The target is a HEPN domain-containing protein, a member of a family built around a helical fold. Its binding site is a largely helical surface that combines hydrophobic side chains with histidines, lysines and arginines.

Target sequence: MEMHILSATDHQTGYFKRFVQSLVDKFQPLQLFCFAKTKVLTETTGCFKDHQNSHYSNYSLLMVTETATRIDHEVQEFSNTYYQHGRIGIICQGQESILAAIKANNRFFMTVYTTGQLLYSRDGMGNFDFMEKFIPTQSAKKAQKHYHHRMPLAEGFLRGAGECLSKEDYNVSTFMLHQVVEQCCILVVRVHIAYRTEVHNLLRMLRLCTAFSEKPLQTFLSGNPEDERLFNLLMKSYSGSRYGEGFKVSAQDANHLYNRVSAFVDLVKEMCLAKIEELEHEALVYKELKGESELKIDEA

The starting design was a helical minibinder of 83 residues: MTEEEAQDILFAKLSEEQLIELPRIFFKMLDRIDDDDDDDDDDSGDSGDELYRARQRAFVAAAEAAEGNDPDEAIRILREAAS

Folding the sequences together gives this model.
Amino acid sequence: MEMHILSATDHQTGYFKRFVQSLVDKFQPLQLFCFAKTKVLTETTGCFKDHQNSHYSNYSLLMVTETATRIDHEVQEFSNTYYQHGRIGIICQGQESILAAIKANNRFFMTVYTTGQLLYSRDGMGNFDFMEKFIPTQSAKKAQKHYHHRMPLAEGFLRGAGECLSKEDYNVSTFMLHQVVEQCCILVVRVHIAYRTEVHNLLRMLRLCTAFSEKPLQTFLSGNPEDERLFNLLMKSYSGSRYGEGFKVSAQDANHLYNRVSAFVDLVKEMCLAKIEELEHEALVYKELKGESELKIDEA
Amino acid sequence: MTEEEAQDILFAKLSEEQLIELPRIFFKMLDRIDDDDDDDDDDSGDSGDELYRARQRAFVAAAEAAEGNDPDEAIRILREAAS
Repeated sequence: MEMHILSATDHQTGYFKRFVQSLVDKFQPLQLFCFAKTKVLTETTGCFKDHQNSHYSNYSLLMVTETATRIDHEVQEFSNTYYQHGRIGIICQGQESILAAIKANNRFFMTVYTTGQLLYSRDGMGNFDFMEKFIPTQSAKKAQKHYHHRMPLAEGFLRGAGECLSKEDYNVSTFMLHQVVEQCCILVVRVHIAYRTEVHNLLRMLRLCTAFSEKPLQTFLSGNPEDERLFNLLMKSYSGSRYGEGFKVSAQDANHLYNRVSAFVDLVKEMCLAKIEELEHEALVYKELKGESELKIDEA
Repeated sequence: MTEEEAQDILFAKLSEEQLIELPRIFFKMLDRIDDDDDDDDDDSGDSGDELYRARQRAFVAAAEAAEGNDPDEAIRILREAAS
């Protein structure tokens, strides 16, 4: 039996459509795409109150801008202020940069343009109807290169954070942990969706990961206030360690963060290695199909 | 000397201010890998191997300077390799 509470998606779509209109009116993009959507439903039932539900729709958007000027902060702040029915993460990219990336066979932009949901396009701005097809033969090799270069450095900084802990240099240790998380986020995004991150705010990057996995974000933010306090401490350590008088991290908090970041590094390793294997398989399948197609042409 | 051994020497010998600068230096080296990867030249894999080896040599040289009690020289070596 299907439940009518699932039909409430029309109301969520309405809120999102109104937000999109406001976003377009404010920022005047060339195009706007949705490349991931996640629905979270919670339901309360009981004999003492009517059937109740609450639900969020989380969206990941690509905003295509006319110029290379970075407006990511302003666009994200607008979203945080004016959309209260879930989370919307927005990445911004200039059209010229996207066209260059597509000519270079970039997996992210080609995938979003061919299979993403187009939400808005300025009149006369096409969806690249003549775009060449993505060629997946180099995806695994590129992902492996990023993994081999970034993961050892991230692991090095994790060991460095551990050394700082042993010296009771808790602020520096937490700063190094911030850098470990930053590099792991850059890596896991690059491997999974082939997007080169331009904004290195940890929360934004962890939320970007929800386009392919909730696990990175859940490592730090599982919905309780202590996770939020510790994550905010990690977030502040970047500028606090460099500029702040009065920024202090306790031994207990530094150790908690160290253990959390260690688990995150292990998760990122597992995720990246699994994705690289998947990409290797995709390349093999593509080569097999191309070989079969070429044989049929020659026989004809 | 391995890159891991070199890193551990650096973490032991560098000042707090130098340790805070170190991630920026490493990330500049990583930007070169990202730039190379965005090229559609299929031969970029060999040039990535060369960048990796150059990084390892820079870490070893910096660690040797740090062991010689010259952490300022260690940082200079790493900055040069990242430029």

Its first two helices made most of the contacts, running from the target's Arg159, across the hydrophobic patch around Phe157, to a basic cluster of Arg150, Arg190 and Arg196. All structures here were generated by a model, and all effects on binding were computed from them rather than measured. Mutations always refer to the binder, and each mutant was built on and compared with the current lead, initially the starting design.

## Mutant 1

Glu4Gln + Phe11Tyr + Pro23Asn + Tyr52Asp changed all three helices. On the target, Glu4 had touched Arg159; Phe11 had covered Gly156, Phe157, Gly160 and Met176; Pro23 had met Phe157, Phe175 and Gln179; and Tyr52 had rested on His149.

Computed binding went down sharply. Gln4 and Tyr11 kept the old contacts, and Asp52 hydrogen-bonded to His149. Asn23 hydrogen-bonded to Gln179 but left both phenylalanines, while the binder's Leu22 and Arg55 also lost contact. Bringing polar groups into the hydrophobic patch probably cost more than the new bonds returned, though no mutation can be singled out.

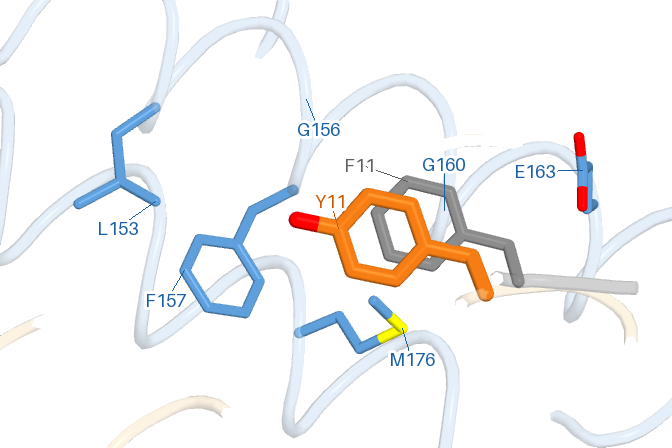
Phe11Tyr near the target's Gly156, Phe157, Gly160 and Met176, with the old side chain gray, the new one orange and target residues blue. These views use one predicted model apiece and draw its polar contacts as dashes; the text goes by what most predictions agree on, which may be fewer bonds.

## Mutant 2

Leu30Val shortened a second-helix side chain that lay against the target's His149, Arg150 and Leu153.

The mutant was predicted to bind more tightly and became the current lead. Val30 kept the same partners. Nearby, the binder's Phe27 reached Leu153 and its Asp31 formed a salt bridge with Arg150, although packing and charge pairing with the target's Lys145 were lost. The smaller side chain may have let the helix settle closer.

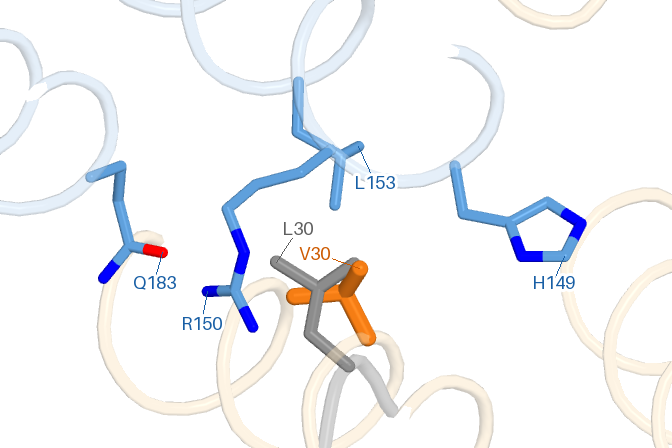
Leu30Val beside the target's His149, Arg150 and Leu153.

## Mutant 3

Gln7Arg replaced a first-helix residue that had hydrogen-bonded to the target's Arg159.

The predicted effect was negative. Arg7 touched Gly156 but placed its positive charge near Arg159, and the binder's Phe11, Phe27 and Val30 each lost some packing. Repulsion between the arginines is a likely cause.

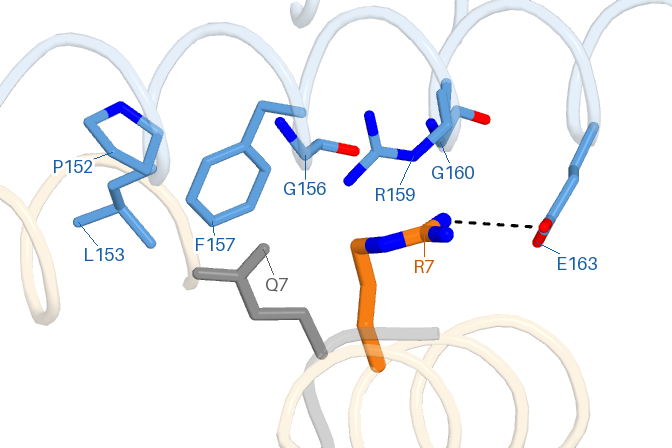
Gln7Arg near the target's Gly156, Phe157 and Arg159.

## Mutant 4

In Glu4Tyr + Leu19Gly + Val30Tyr + Ile33Asn, the outgoing residues had touched the target at Arg159 (Glu4), Met176 (Leu19), His149, Arg150 and Leu153 (Val30), and His149 (Ile33).

This mutant underperformed in silico by a wide margin. It could not be placed reliably on the target, so its contacts are unknown. Glycine removes packing and tends to destabilize helices, and tyrosine may be too bulky at position 30, but these explanations remain conjecture.

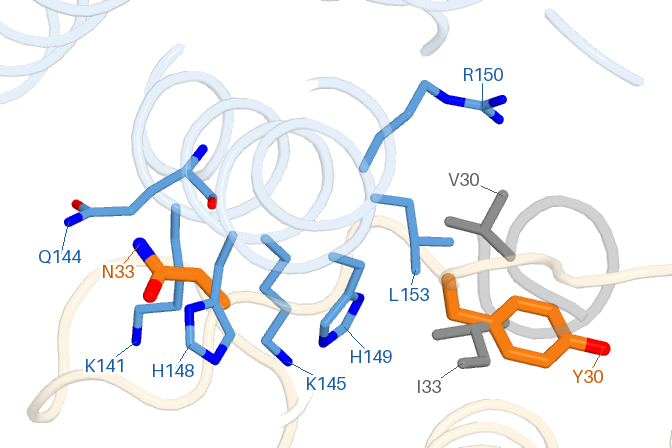
Val30Tyr + Ile33Asn, laid onto the earlier design's pose, near the target's Lys145, His149, Arg150 and Leu153.

## Mutant 5

Next came Gln7Leu + Val30Glu + Asp34Glu + Arg55Met. Gln7 had bonded to the target's Arg159, and Val30 had sat against His149, Arg150 and Leu153. Asp34 had engaged His146, Arg150 and Arg190, while Arg55 had touched Leu153 and bonded to the His149 backbone.

The mutant was predicted to bind much more weakly. Leu7 met Leu153, Glu34 kept the salt bridges but lost the hydrogen bond to His146, and Met55 made no lasting contact. Glu30 occupied valine's place without pairing with Arg150. A partly buried, unpaired charge is a plausible culprit, although it was not tested alone.

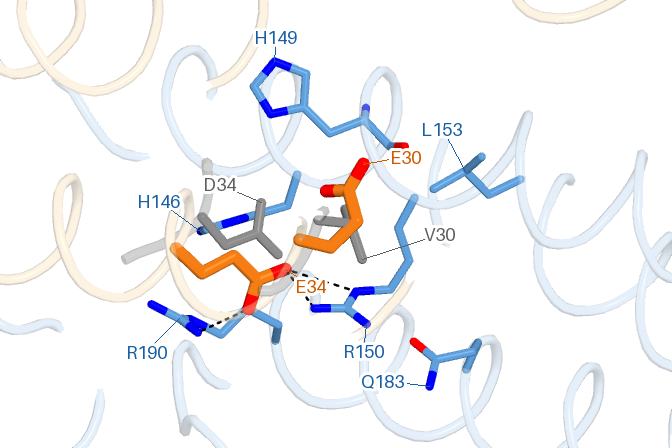
Asp34Glu + Val30Glu near the target's His146, Arg150, Leu153 and Arg190.

## Mutant 6

Glu16Arg + Ile20Tyr altered the start of the second helix, where Glu16 had touched the target's Val172 and Ile20 its Phe175.

Computed binding went up, making this the current lead. Arg16 stayed on Val172. Tyr20 spread across Val172, Phe175, Ser241 and Arg242 and hydrogen-bonded to the Ser241 backbone, while the binder's Glu17 gained a salt bridge with Arg242. A ring with a polar tip seems suited to this edge of the patch, though the two mutations share the credit.

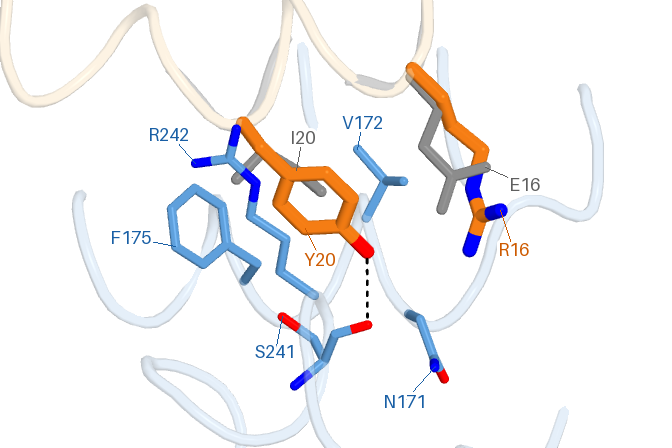
Ile20Tyr + Glu16Arg near the target's Val172, Phe175, Ser241 and Arg242.

## Mutant 7

Glu3Gln + Glu17Asp + Asp34Lys + Asp43Asn changed four acidic residues. Glu17 had paired with the target's Arg242, and Asp34 had engaged His146 and Arg150. Glu3 had only grazed Pro152 and Leu153, as Asp43 had Lys145.

The combination underperformed in silico. Gln3 remained marginal, Asn43 had no regular partner, and the shorter Asp17 lost the salt bridge. Lys34 gave up both partners, making only a backbone hydrogen bond to Lys145, and the binder's Asp35 parted from Arg196. Lost charge pairing probably contributed, as lysine is a poor match for the basic cluster.

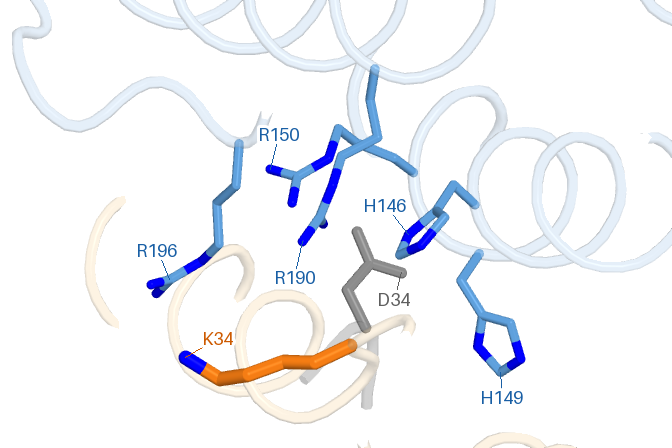
Asp34Lys near the target's His146, Arg150, Arg190 and Arg196.

## Mutant 8

Leu19Phe + Asp35Ser affected both ends of the second helix. Leu19 had lain on the target's Val172 and Met176, and Asp35 had formed a salt bridge with Arg196.

Weaker binding was predicted. Phe19 added contacts with Gly160 and Cys164, but the binder's Phe11 lost Met176, and Ser35 only brushed Arg196. The new ring may have crowded its neighbor, the salt bridge may have been missed, or both.

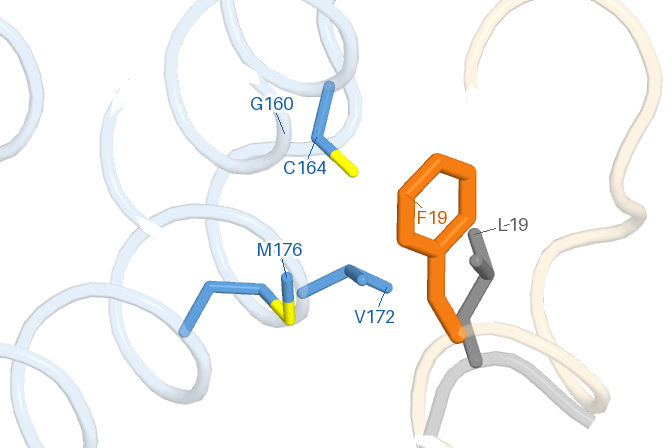
Leu19Phe among the target's Gly160, Cys164, Val172 and Met176.

## Mutant 9

Asp34Glu + Asp39Lys lengthened the acid that engaged the target's His146 and Arg150, and reversed the charge of a residue with no regular partner.

Computed binding was essentially unchanged, and the current lead stayed. Glu34 kept its partners and added Arg190, while Lys39 remained unengaged. The binder's Asp38 gained a salt bridge with Arg196, but it and Asp37 lost hydrogen bonds to the target's histidines, so gains and losses may have cancelled.

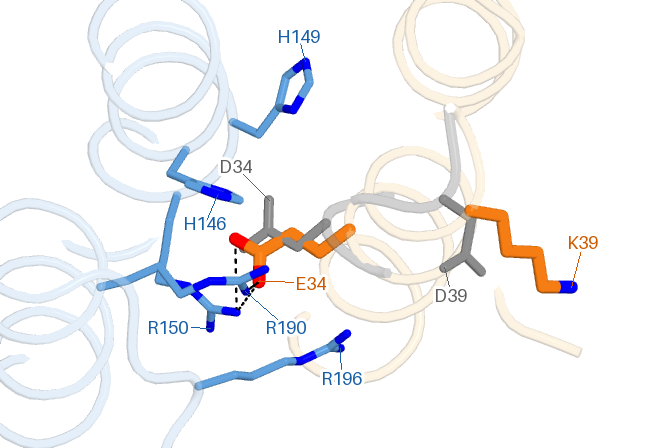
Asp34Glu + Asp39Lys, with the target's His146, Arg150, Arg190 and Arg196.

## Mutant 10

Glu3Arg + Gln7Leu + Asp37Glu + Arg55Gln touched every helix. Glu3 had skimmed the target's Pro152 and Leu153, Gln7 had bonded to Arg159, and Asp37 to His149. Arg55 had contacted Leu153 and the His149 backbone.

The mutant outperformed in silico and became the current lead. Arg3 lay on His149 and Leu153 and hydrogen-bonded to the backbone of His148 and His149, apparently taking over the role of Arg55, as Gln55 made no lasting contact. Leu7 covered Gly156 and Phe157, and the longer Glu37 paired with Lys145. Any of these may have helped. Leu7 and the loss of Arg55 had also featured in mutant 5, so their effects either depend on context or were outweighed there.

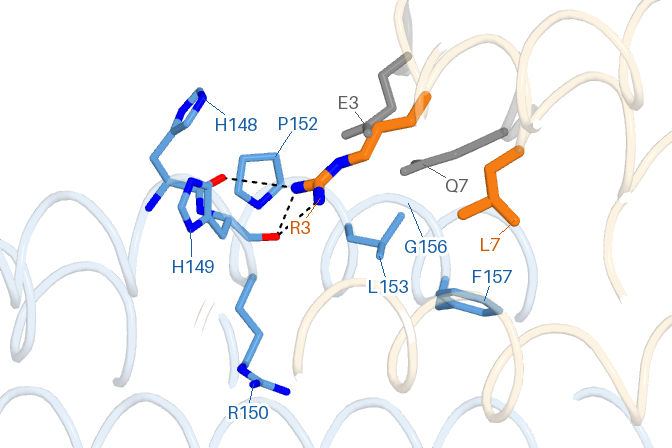
Glu3Arg + Gln7Leu near the target's His148, His149, Leu153, Gly156 and Phe157.

## Mutant 11

In Asp34Glu + Tyr52Glu, the outgoing aspartate had hydrogen-bonded to the target's His146 and His149 and paired with Arg150 and Arg190. Tyr52 no longer had a steady partner.

The predicted effect was neutral. Glu34 retained everything but the bond to His149, which the binder's Glu37 picked up, and Glu52 only grazed that histidine. Position 52 appeared to matter little in this design.

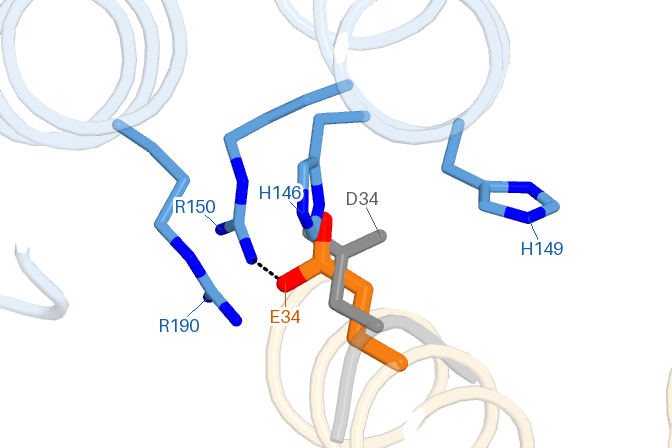
Asp34Glu near the target's His146, His149, Arg150 and Arg190.

## Mutant 12

Asp34Glu was then made alone, replacing the same aspartate among the target's His146, His149, Arg150 and Arg190.

The mutant performed on a par with the current lead in silico. Glu34 again kept both salt bridges and ceded His149 to the binder's Glu37, while Asp35 and Glu37 each lost a charge partner. Negative charge seems to matter more than length at position 34.

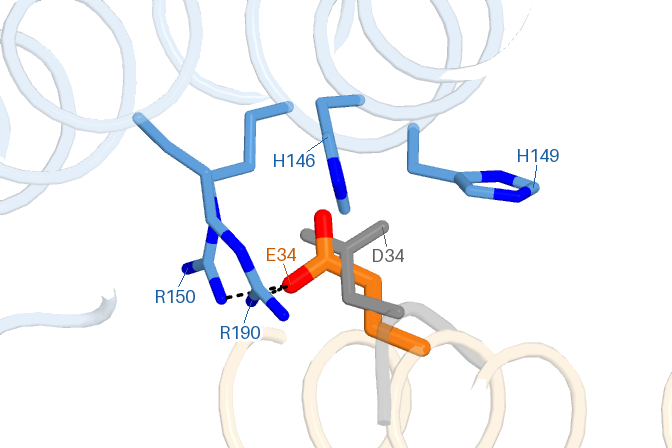
Asp34Glu alone, beside the target's His146, His149, Arg150 and Arg190.

## Mutant 13

Ser44Asp added a charge in the binder's loop, where serine had made no lasting contact with the target.

Computed binding stayed about level. Asp44 found no partner either, probably because it lay too far from the target's basic residues.

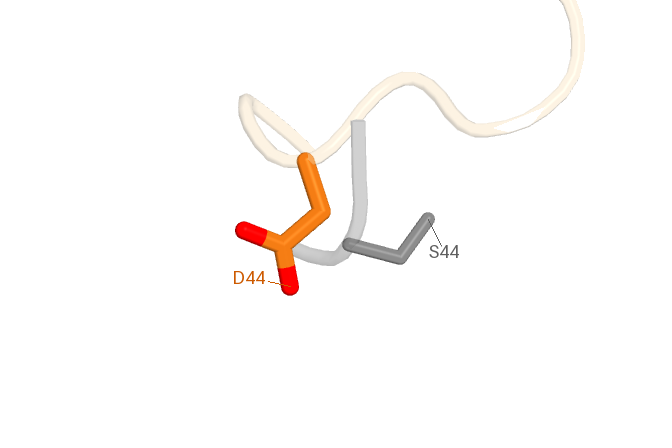
Ser44Asp, with no target residue close enough to be drawn.

## Mutant 14

Asp40Ser removed a charge from the same loop, at another position without a regular target partner.

The mutant was predicted to bind about as tightly as the current lead. Ser40 only brushed the target's Lys142, consistent with a loop that contributes little directly.

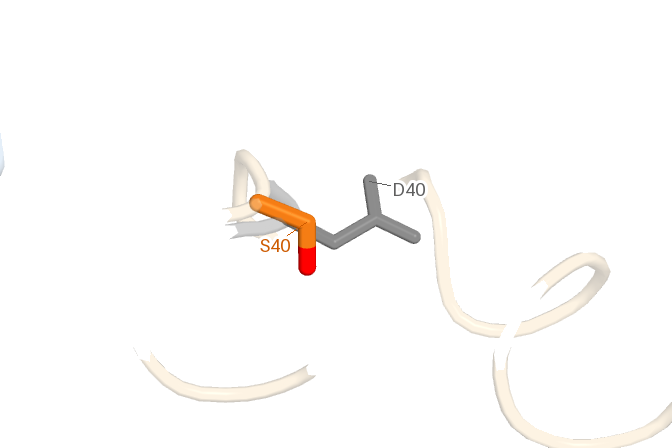
Asp40Ser, with no target residue near enough to be shown.

## The resulting design

The best design overall was mutant 10, which carried Glu3Arg + Gln7Leu + Glu16Arg + Ile20Tyr + Leu30Val + Asp37Glu + Arg55Gln. It was predicted to bind far more tightly than the starting design, and its interface was modelled with confidence.

Final sequence: MTREEALDILFAKLSREQLYELPRIFFKMVDRIDDDEDDDDDDSGDSGDELYRAQQRAFVAAAEAAEGNDPDEAIRILREAAS

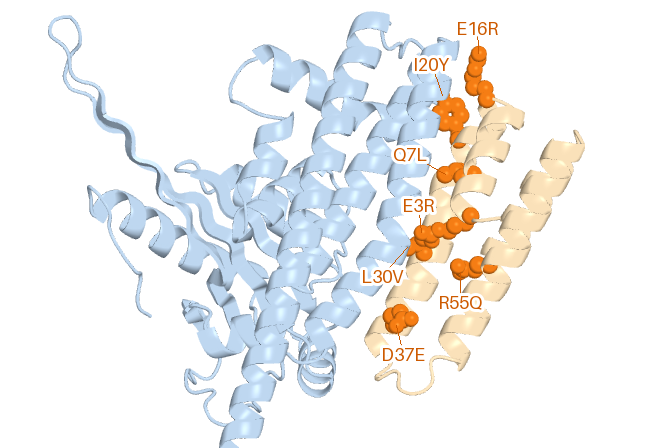
The final complex, with the target pale blue, the binder pale orange and side chains that differ from the start as orange spheres.

The predictions favored a nonpolar center, with the binder's Leu7, Phe11, Leu19, Leu22, Pro23, Phe26 and Phe27 covering the target's Leu153, Phe157, Val172, Phe175 and Met176. At binder position 30 they favored a compact hydrophobic residue; Leu30Val was the only gain traced to a single mutation.

At the rim, the favored design used long side chains with polar tips: Arg3 and Tyr20 bonded to the target's backbone, and Arg16 paired with its Asp169. Binder acids met the target's positive charges, with Asp8 on Arg159, Glu17 on Arg242, Glu37 on Lys145, and Asp31, Asp34, Asp35 and Asp38 on the arginine cluster. Either acid served at position 34, and loop positions 40 and 44 tolerated the changes tried.

The predictions argued against arginine at binder position 7, next to the target's Arg159. Less directly, since these came in combinations, they disfavored lysine at 34, polar replacements at 11 and 23, bulk or charge at 30, glycine or phenylalanine at 19, and giving up the salt bridges at 17 and 35.